# Redesigning a nanobody against an Enterococcus head-tail adaptor protein

The target, a head-tail adaptor protein from Enterococcus: MAISRTGKLNKRLEFLVKKKVGTGPNGTDKFEYVPEFKSWFAYKQKLINQIVEENGGVLENTQTIILRQHQKKQPQLDWLVRINGIKYSIVKMNPDINPNGFLVIFIKAVA

The starting binder, a nanobody (VHH): EVQLVESGGGLVQPGGSLRLSCAASGFTFSYYGMSWVRQAPGKGLEWIGRIDFSGDTDYNPSLKSLVTISRDNSKNTLYLQMNSLRAEDTATYYCARDDLDRPGLLVIWGQGTTVTVSS

Here is the predicted structure of the unmutated complex.
Amino acid sequence: MAISRTGKLNKRLEFLVKKKVGTGPNGTDKFEYVPEFKSWFAYKQKLINQIVEENGGVLENTQTIILRQHQKKQPQLDWLVRINGIKYSIVKMNPDINPNGFLVIFIKAVA
Amino acid sequence: EVQLVESGGGLVQPGGSLRLSCAASGFTFSYYGMSWVRQAPGKGLEWIGRIDFSGDTDYNPSLKSLVTISRDNSKNTLYLQMNSLRAEDTATYYCARDDLDRPGLLVIWGQGTTVTVSS
């Protein structure tokens, strides 16, 4: 159990949450994804057999990131993640039962 | 109605300091990144820097040692502190609101405040 290659969370992301930002043309609420908070993360590389097993499934073409378990707010599946200006949807989250463990998030680019 | 109103400009001697303010209204200030931009007479727009929703700043490298951007979300106010001013810093200074989708895209601007640096 080494933390050598991915034990340092040194990349930055923003969590985006849908919130009211104004009123649209017919007076209805206008919603946008706005930044909620930032977190440190690292990428987790997939093994070749994981890529093959995920082909055609819900995790196909996802990237995997790891974060610390304790976050300012509990991330939700309907949030987005922004990394270097690029937005990603959250496909799946796997929290660790160990409070000192890592939160694993599977993300897919939205546009 | 979204409004940005700059203030604090004026005449200052070389080597002096000045703090500009930008009062924001008509939107949830804390959601948006904000930028300062200036335009010297007869010249193009020059981006000074930005401050994001969380308070982190990013500056034009040529100006980084001379300026500090801050925000006070409780007062809906953006600040630009300028030090060691030079004649070349004479310009109209604008605050601008970053786009939520494309940070750095500046669509909403104030009317500007003029800073004149002369001996």
């Amino acid at each position: 159990m080494a933390i050598s290659r991915t034990g340092k969370l040194n990349k930055r992301l923003e969590f985006l949450v849908k919130k009211k930002v104004g009123t649209g043309p017919n007076g209805t609420d206008k919603f946008e994804y706005v930044p909620e908070f930032k977190s440190w993360f690292a990428y987790k590389q997939k093994l070749i057999n994981q890529i093959v097993e995920e082909n055609g499934g819900v995790l196909e073409n996802t990237q995997t990131i790891i974060l610390r378990q304790h976050q300012k707010k509990q991330p939700q599946l309907d949030w987005l993640v922004r990394i270097n200006g690029i937005k990603y949807s959250i496909v799946k989250m796997n929290p660790d039962i160990n409070p000192n463990g890592f939160l694993v998030i599977f993300i897919k680019a939205v546009a | 109605e979204v409004q940005l109103v700059e203030s604090g400009g004026g005449l200052v001697q070389p080597g002096g300091s000045l703090r500009l303010s930008c009062a924001a209204s008509g939107f949830t200030f804390s959601y948006y990144g904000m930028s300062w931009v200036r335009q010297a007479p007869g010249k193009g727009l020059e981006w000074i820097g930005r401050i994001d929703f969380s308070g982190d700043t990013d500056y034009n490298p040529s100006l980084k040692s001379l300026v500090t951007i801050s925000r006070d979300n409780s007062k809906n106010t953006l600040y630009l502190q300028m030090n060691s001013l030079r004649a070349e810093d004479t310009a109209t200074y604008y605050c601008a609101r970053d786009d939520l989708d494309r940070p750095g895209l500046l669509v909403i601007w104030g009317q500007g405040t003029t800073v004149t640096v002369s001996s």

The site lies on target strands rich in charged residues. In the binder's CDR1, Y31 rests against target K19, V21 and V34. In CDR2, F53 lies against target E14, P35, F37 and K38, while D52 and D56 form salt bridges with that lysine. In CDR3, L100 touches target E32 and V34, D101 pairs with target K87, and P103 leans on target R82.

Numbering is sequential along each chain, and all changes are in the binder. Every structure and outcome here is computed, not measured.

## 1. S54D/D101E

The pair S54D/D101E is predicted to be helpful. Binder S54 only grazes target K38, whereas D54 packs against it and forms a salt bridge. Binder E101, like the aspartate before it, pairs with target K87 near the like-charged target E32. Binder F53 loses contact with target E14. The new salt bridge plausibly explains the gain, though neither change is tested alone. This variant becomes the parent sequence.

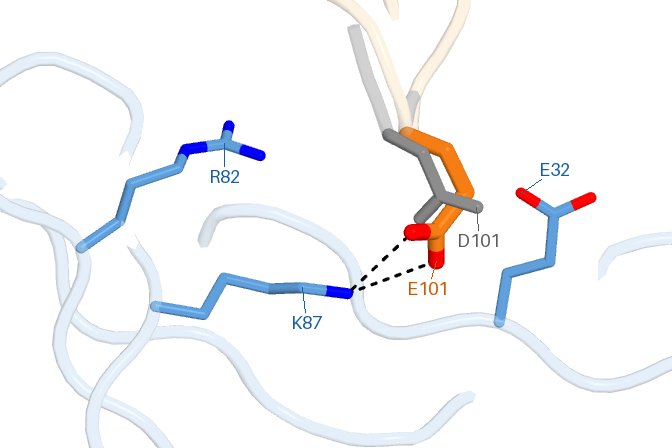
D101E, with the old side chain in gray, the new one in orange, and target E32, R82 and K87 in blue. Here and below, any dashes link polar atoms that lie close in one sampled model; the text goes by what most predictions agree on, which may be fewer bonds.

## 2. L100Y

With L100Y, the modelled interaction gets much weaker. The parent's leucine packs against target E32 and hydrogen-bonds through its backbone to target R82. The variant cannot be placed reliably, perhaps because a rigid aromatic ring fits poorly here. Leucine stays.

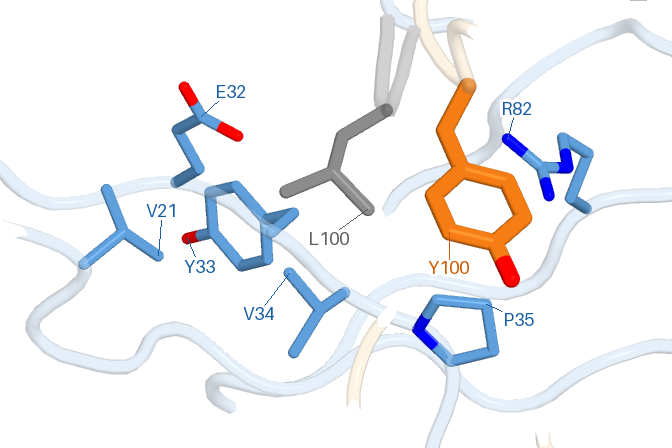
L100Y beside target E32, V34 and R82.

## 3. D99S

D99S is predicted to be harmless, with no clear gain. Neither residue at this CDR3 position keeps contact with the target, so the charge appears dispensable. Binder E101 no longer sits close to target E32, to no evident benefit. The parent sequence keeps D99.

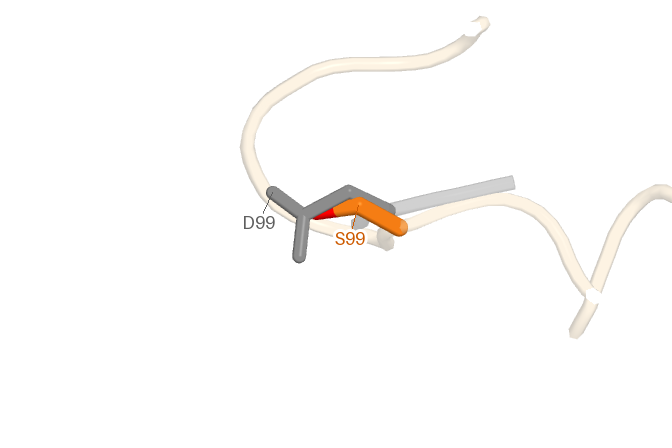
D99S, with no target residue near enough to draw.

## 4. L100E/E101S

L100E/E101S underperforms badly in silico, leaving no dependable pose. It puts an acid where leucine touches the acidic target E32, and removes the binder's partner for target K87. Repulsion, the missing salt bridge or both could be responsible. Neither change is kept.

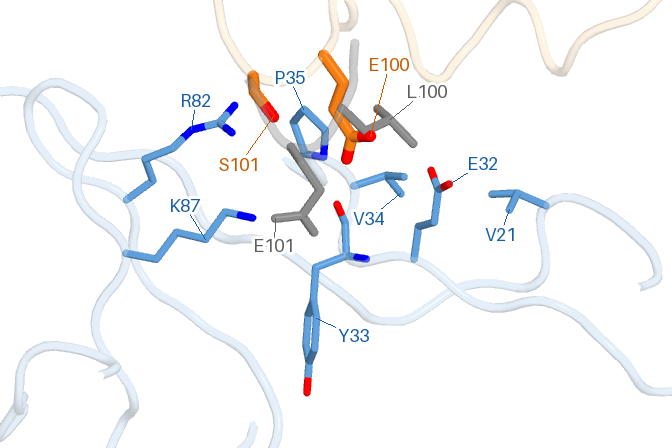
L100E/E101S near target E32, R82 and K87.

## 5. L105N/L106P/V107A

L105N/L106P/V107A is superior by the score. None of these CDR3 positions holds a contact with the target before or after, so contacts do not explain the gain. Proline restricts the backbone, and an effect on loop shape is one possibility. All three changes enter the parent sequence.

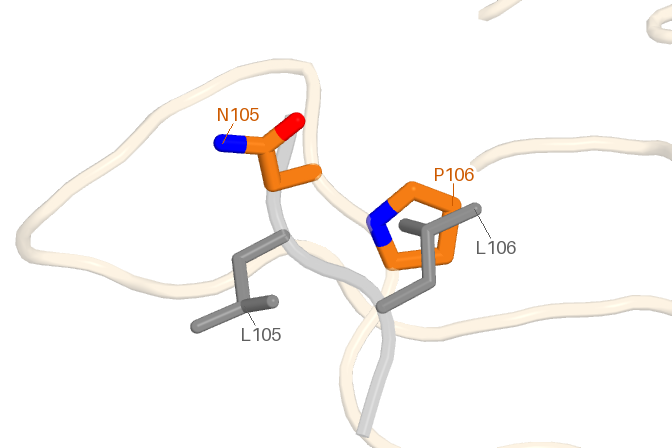
L105N and L106P, with no target residue within drawing range.

## 6. L100I

The modelled interaction gets weaker with L100I. The backbone hydrogen bond to target R82 survives, but the side chain now rests on target V34 instead of E32. Isoleucine matches leucine in size and branches closer to the backbone, which suggests that shape matters here as well as hydrophobicity. The change is dropped.

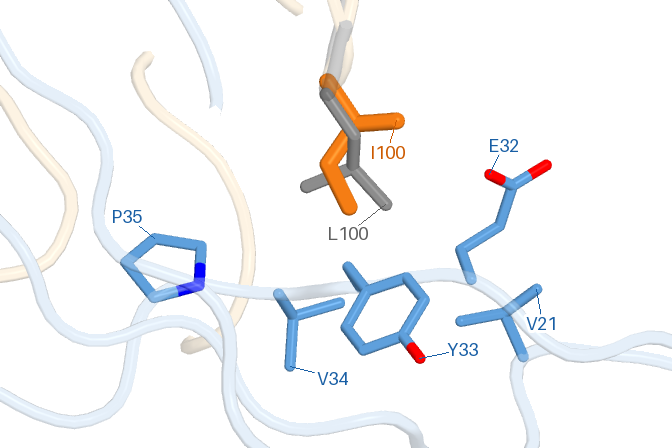
L100I beside target E32 and V34.

## 7. D56K/L100P/E101D

D56K/L100P/E101D is predicted to be very harmful, and its pose is uncertain. Lysine replaces an acid paired with target K38, inviting repulsion. Proline constrains a backbone that bonds to target R82, and aspartate shortens the reach toward target K87. These possible costs cannot be separated, and the parent sequence stands.

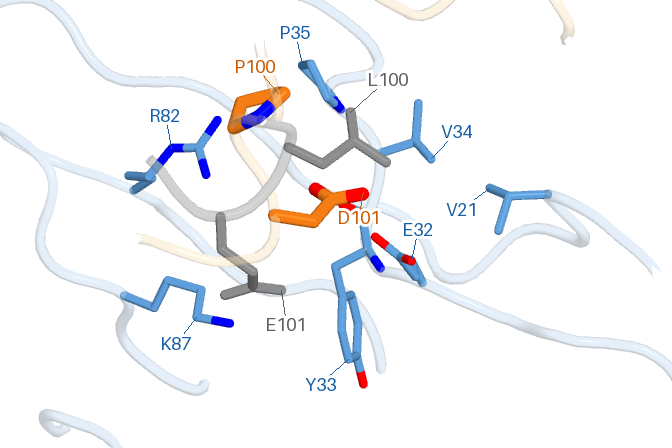
L100P and E101D laid onto the parent's pose, near target E32, R82 and K87.

## 8. L100W

L100W is far inferior by the score. No reliable arrangement replaces leucine's contacts with target E32 and R82. As with tyrosine, a large ring probably fits this spot poorly, so leucine remains.

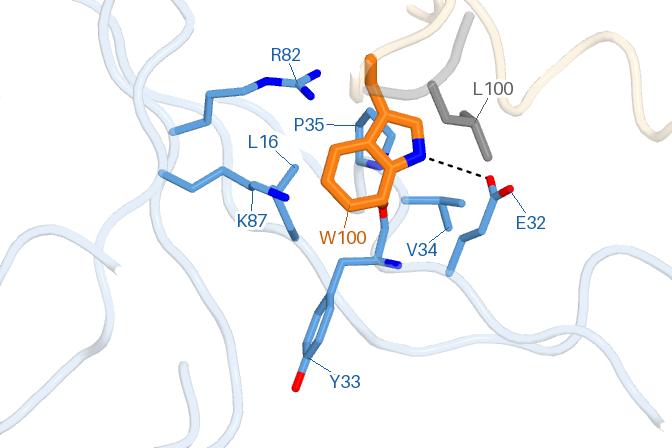
L100W among target L16, E32, V34 and R82.

## 9. D54A/D99S/E101D

With D54A/D99S/E101D, the modelled interaction weakens sharply and has no trustworthy pose. Alanine cannot keep the salt bridge to target K38, and the acid facing target K87 becomes shorter. D99S alone makes little difference in step 3, so the other changes are the likelier causes. None is retained.

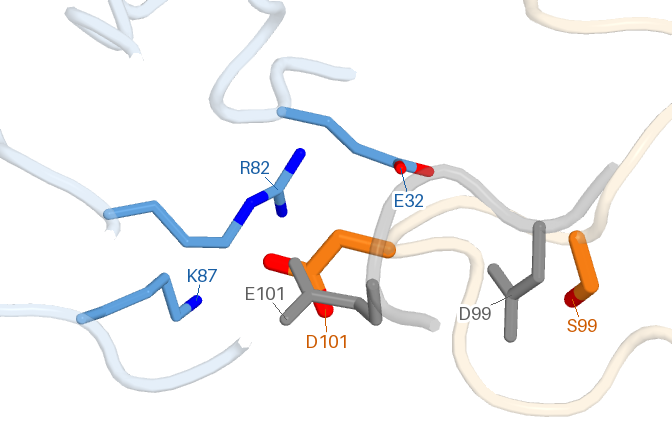
D99S and E101D laid onto the parent's pose, with target E32, R82 and K87.

## 10. F53Y

F53Y underperforms in silico. Phenylalanine lies against target P35, E36, F37 and K38, while tyrosine keeps only P35 and K38. The added hydroxyl needs room and a polar partner, and may shift the ring away from the strand. The parent sequence keeps F53.

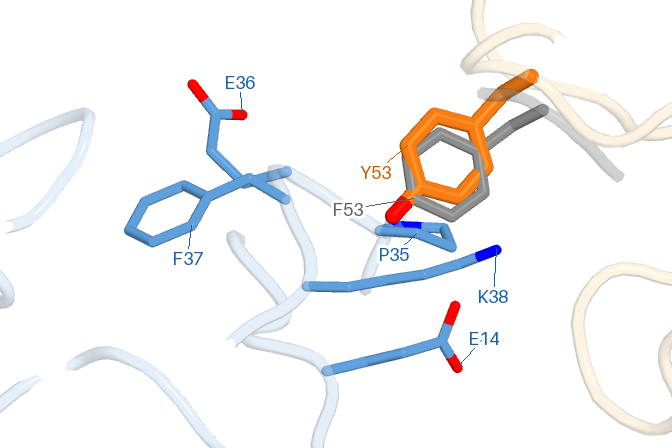
F53Y beside target P35, E36, F37 and K38.

## 11. Y32M/F53M

Y32M/F53M is predicted to be strongly harmful. In the parent sequence, Y32 only brushes target V21, whereas F53 spreads along target P35 to K38. Flexible methionines may substitute poorly for these flat rings, but the variant has no credible pose to show which matters more. Both changes are discarded.

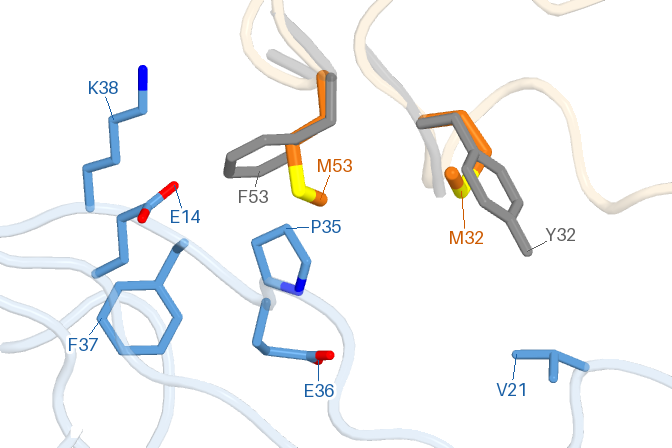
Y32M/F53M laid onto the parent's pose, near target V21, P35 and K38.

## 12. F53R/L100V/P103D

By the score, F53R/L100V/P103D is greatly inferior. The binder adopts a different pose, in which R53 has no lasting contact. Binder V100 trades the contacts with target E32 and R82 for packing on target K46 and I51, with a hydrogen bond between its backbone and that of K46. Binder D103 pairs with target K11, whereas proline rests on target R82. New contacts elsewhere need not mean a better design, and the parent sequence stays.

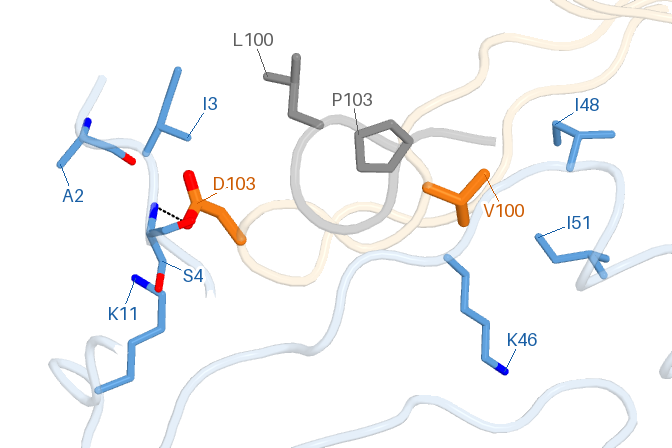
L100V and P103D, with the old binder laid onto the new pose near target K11, K46 and I51.

## 13. Y31L/D54Q/L100F

Y31L/D54Q/L100F underperforms by a wide margin in silico and cannot be positioned with confidence. It removes the ring lying on target K19, V21 and V34, neutralizes a partner of target K38, and puts an aromatic where leucine meets target E32. Any of these could contribute, and none is carried forward.

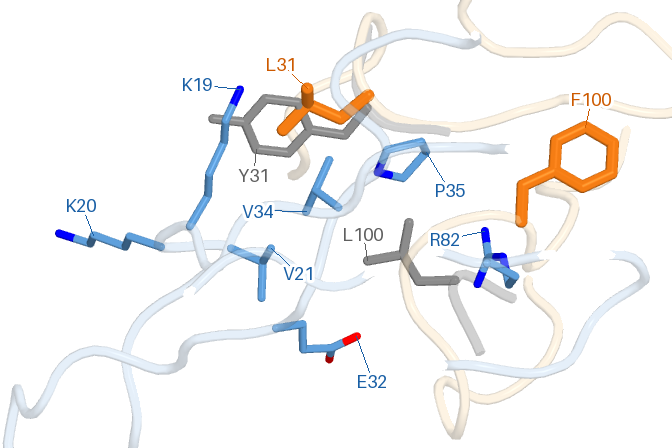
Y31L and L100F laid onto the parent's pose, near target K19, V21, E32 and V34.

## 14. D52R/E101Y/P103S

D52R/E101Y/P103S makes the modelled interaction far weaker, with no settled pose. Binder D52 and E101 lie near the target acids E14 and E32, respectively, but also pair with target K38 and K87. Losing those salt bridges, along with proline's packing on target R82, may outweigh any relief from repulsion. The parent sequence is unchanged.

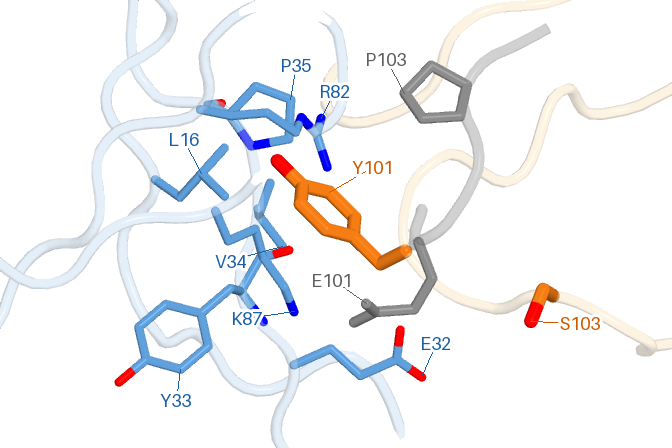
E101Y and P103S laid onto the parent's pose, near target E32, R82 and K87.

## 15. D52I/L100H

The combination D52I/L100H is predicted to be severely harmful. Isoleucine cannot pair with target K38, and histidine brings a polar ring where leucine meets target E32. Without a reliable pose, both explanations remain inferences. The variant is set aside.

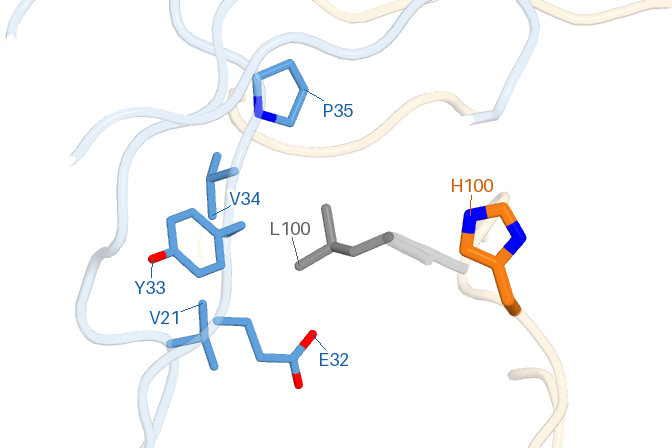
L100H laid onto the parent's pose, beside target E32 and V34.

## 16. L100Y/E101D

L100Y/E101D proves far inferior by the score, and its placement is uncertain. Tyrosine again replaces the leucine that contacts target E32 and R82, a change already costly in step 2. Shortening the acid that pairs with target K87 does not rescue it. Neither change is adopted.

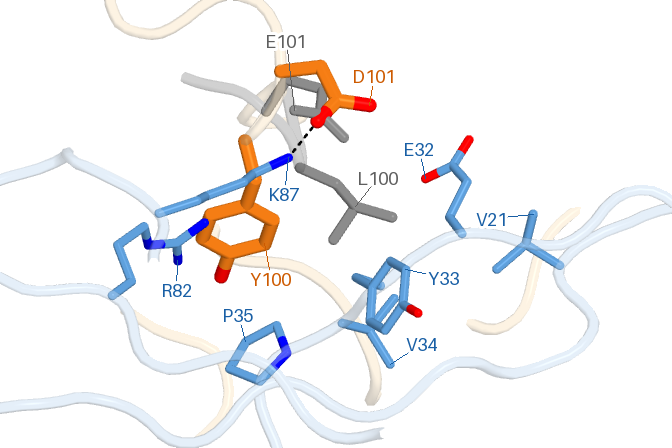
L100Y/E101D near target E32, R82 and K87.

## 17. D98E

D98E outperforms the parent sequence in silico. Neither acid makes a persistent contact with the target, so the contacts offer no explanation. The longer side chain might influence how CDR3 sits. E98 joins the parent sequence.

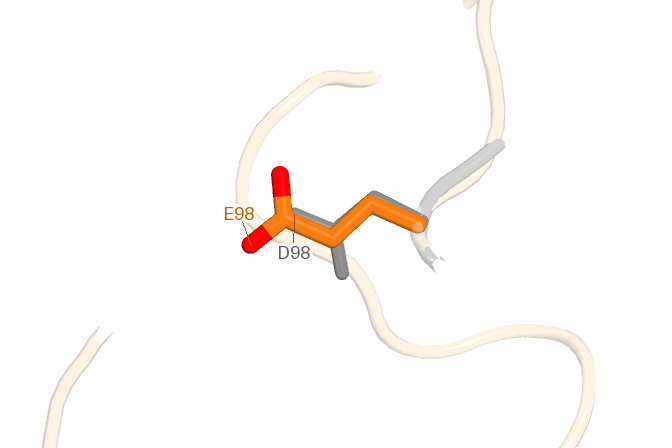
D98E, with no target residue close enough to show.

## 18. Y32K

After Y32K, the modelled interaction is much weaker. Binder Y32 makes only glancing contact with target V21, and lysine holds none. Binder E101 also ceases to lie near target E32. These small shifts hardly explain so large a loss; the ring may support the binder's own loops, or a positive charge may be unwelcome. Tyrosine stays.

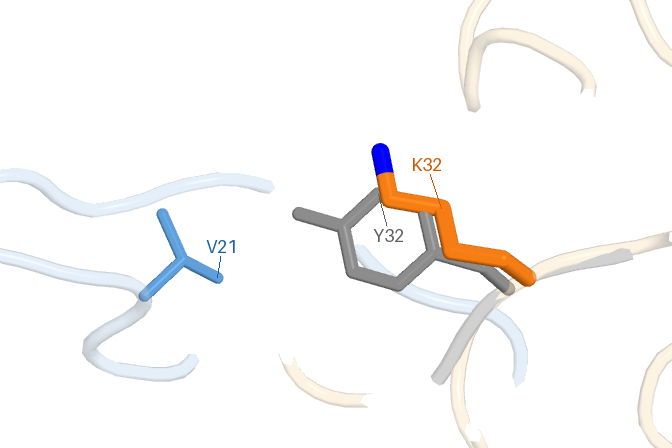
Y32K beside target V21.

## 19. G33A/N105L

G33A/N105L performs about level with the parent sequence in silico. Neither position engages the target before or after. Restoring L105 at no evident cost hints that N105 is not essential to the gain in step 5, although G33A could mask a loss. The variant is not carried forward.

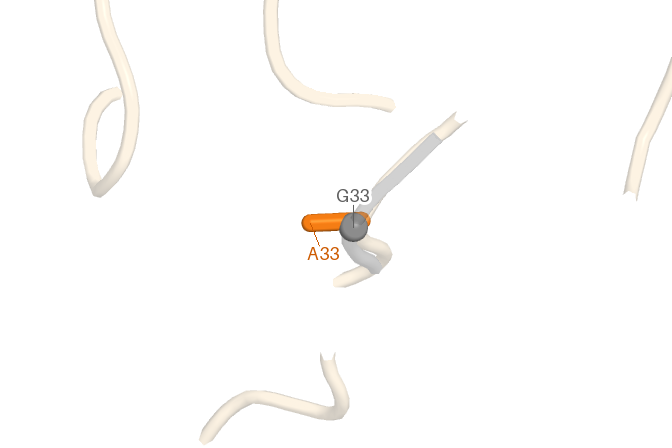
G33A, with no target residue near enough to appear.

## The resulting design

The best design comes from step 17 and carries S54D/D98E/D101E/L105N/L106P/V107A. It far outperforms the starting nanobody in silico, and its interface is predicted with moderate confidence.

Its sequence: EVQLVESGGGLVQPGGSLRLSCAASGFTFSYYGMSWVRQAPGKGLEWIGRIDFDGDTDYNPSLKSLVTISRDNSKNTLYLQMNSLRAEDTATYYCAREDLERPGNPAIWGQGTTVTVSS

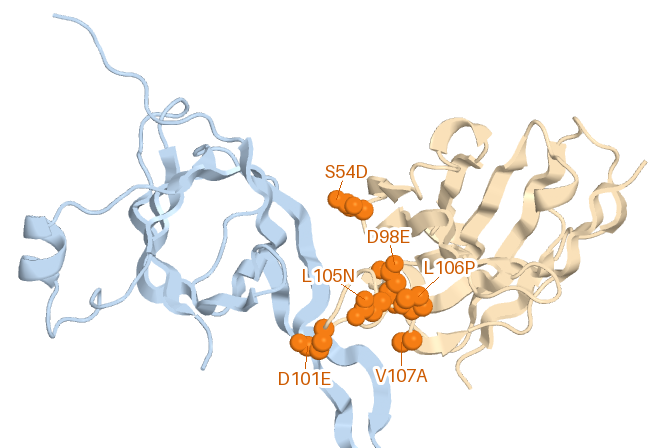
The final complex, with the target in pale blue, the binder in pale orange, and side chains that differ from the start as orange spheres.

## What this target wants from a binder

The predictions favor acids facing the target's lysines: binder D52, D54 and D56 around target K38, and binder E101 opposite target K87. Variants that remove these acids all fare poorly, though each also carries other changes.

For packing, they favor phenylalanine at binder position 53, along target P35 to K38, and leucine at binder position 100, against target E32 with its backbone bonded to target R82. Even the close substitutes F53Y and L100I lose ground. Binder Y31, on target K19, V21 and V34, and binder P103, on target R82, also look worth keeping, although neither is changed alone.

Positions with little or no target contact matter too. The predictions prefer binder Y32 and E98, and the binder's N105, P106 and A107 as a group. They argue against large rings at binder position 100, lysine at binder position 32, and giving up a salt bridge merely because a like charge lies nearby.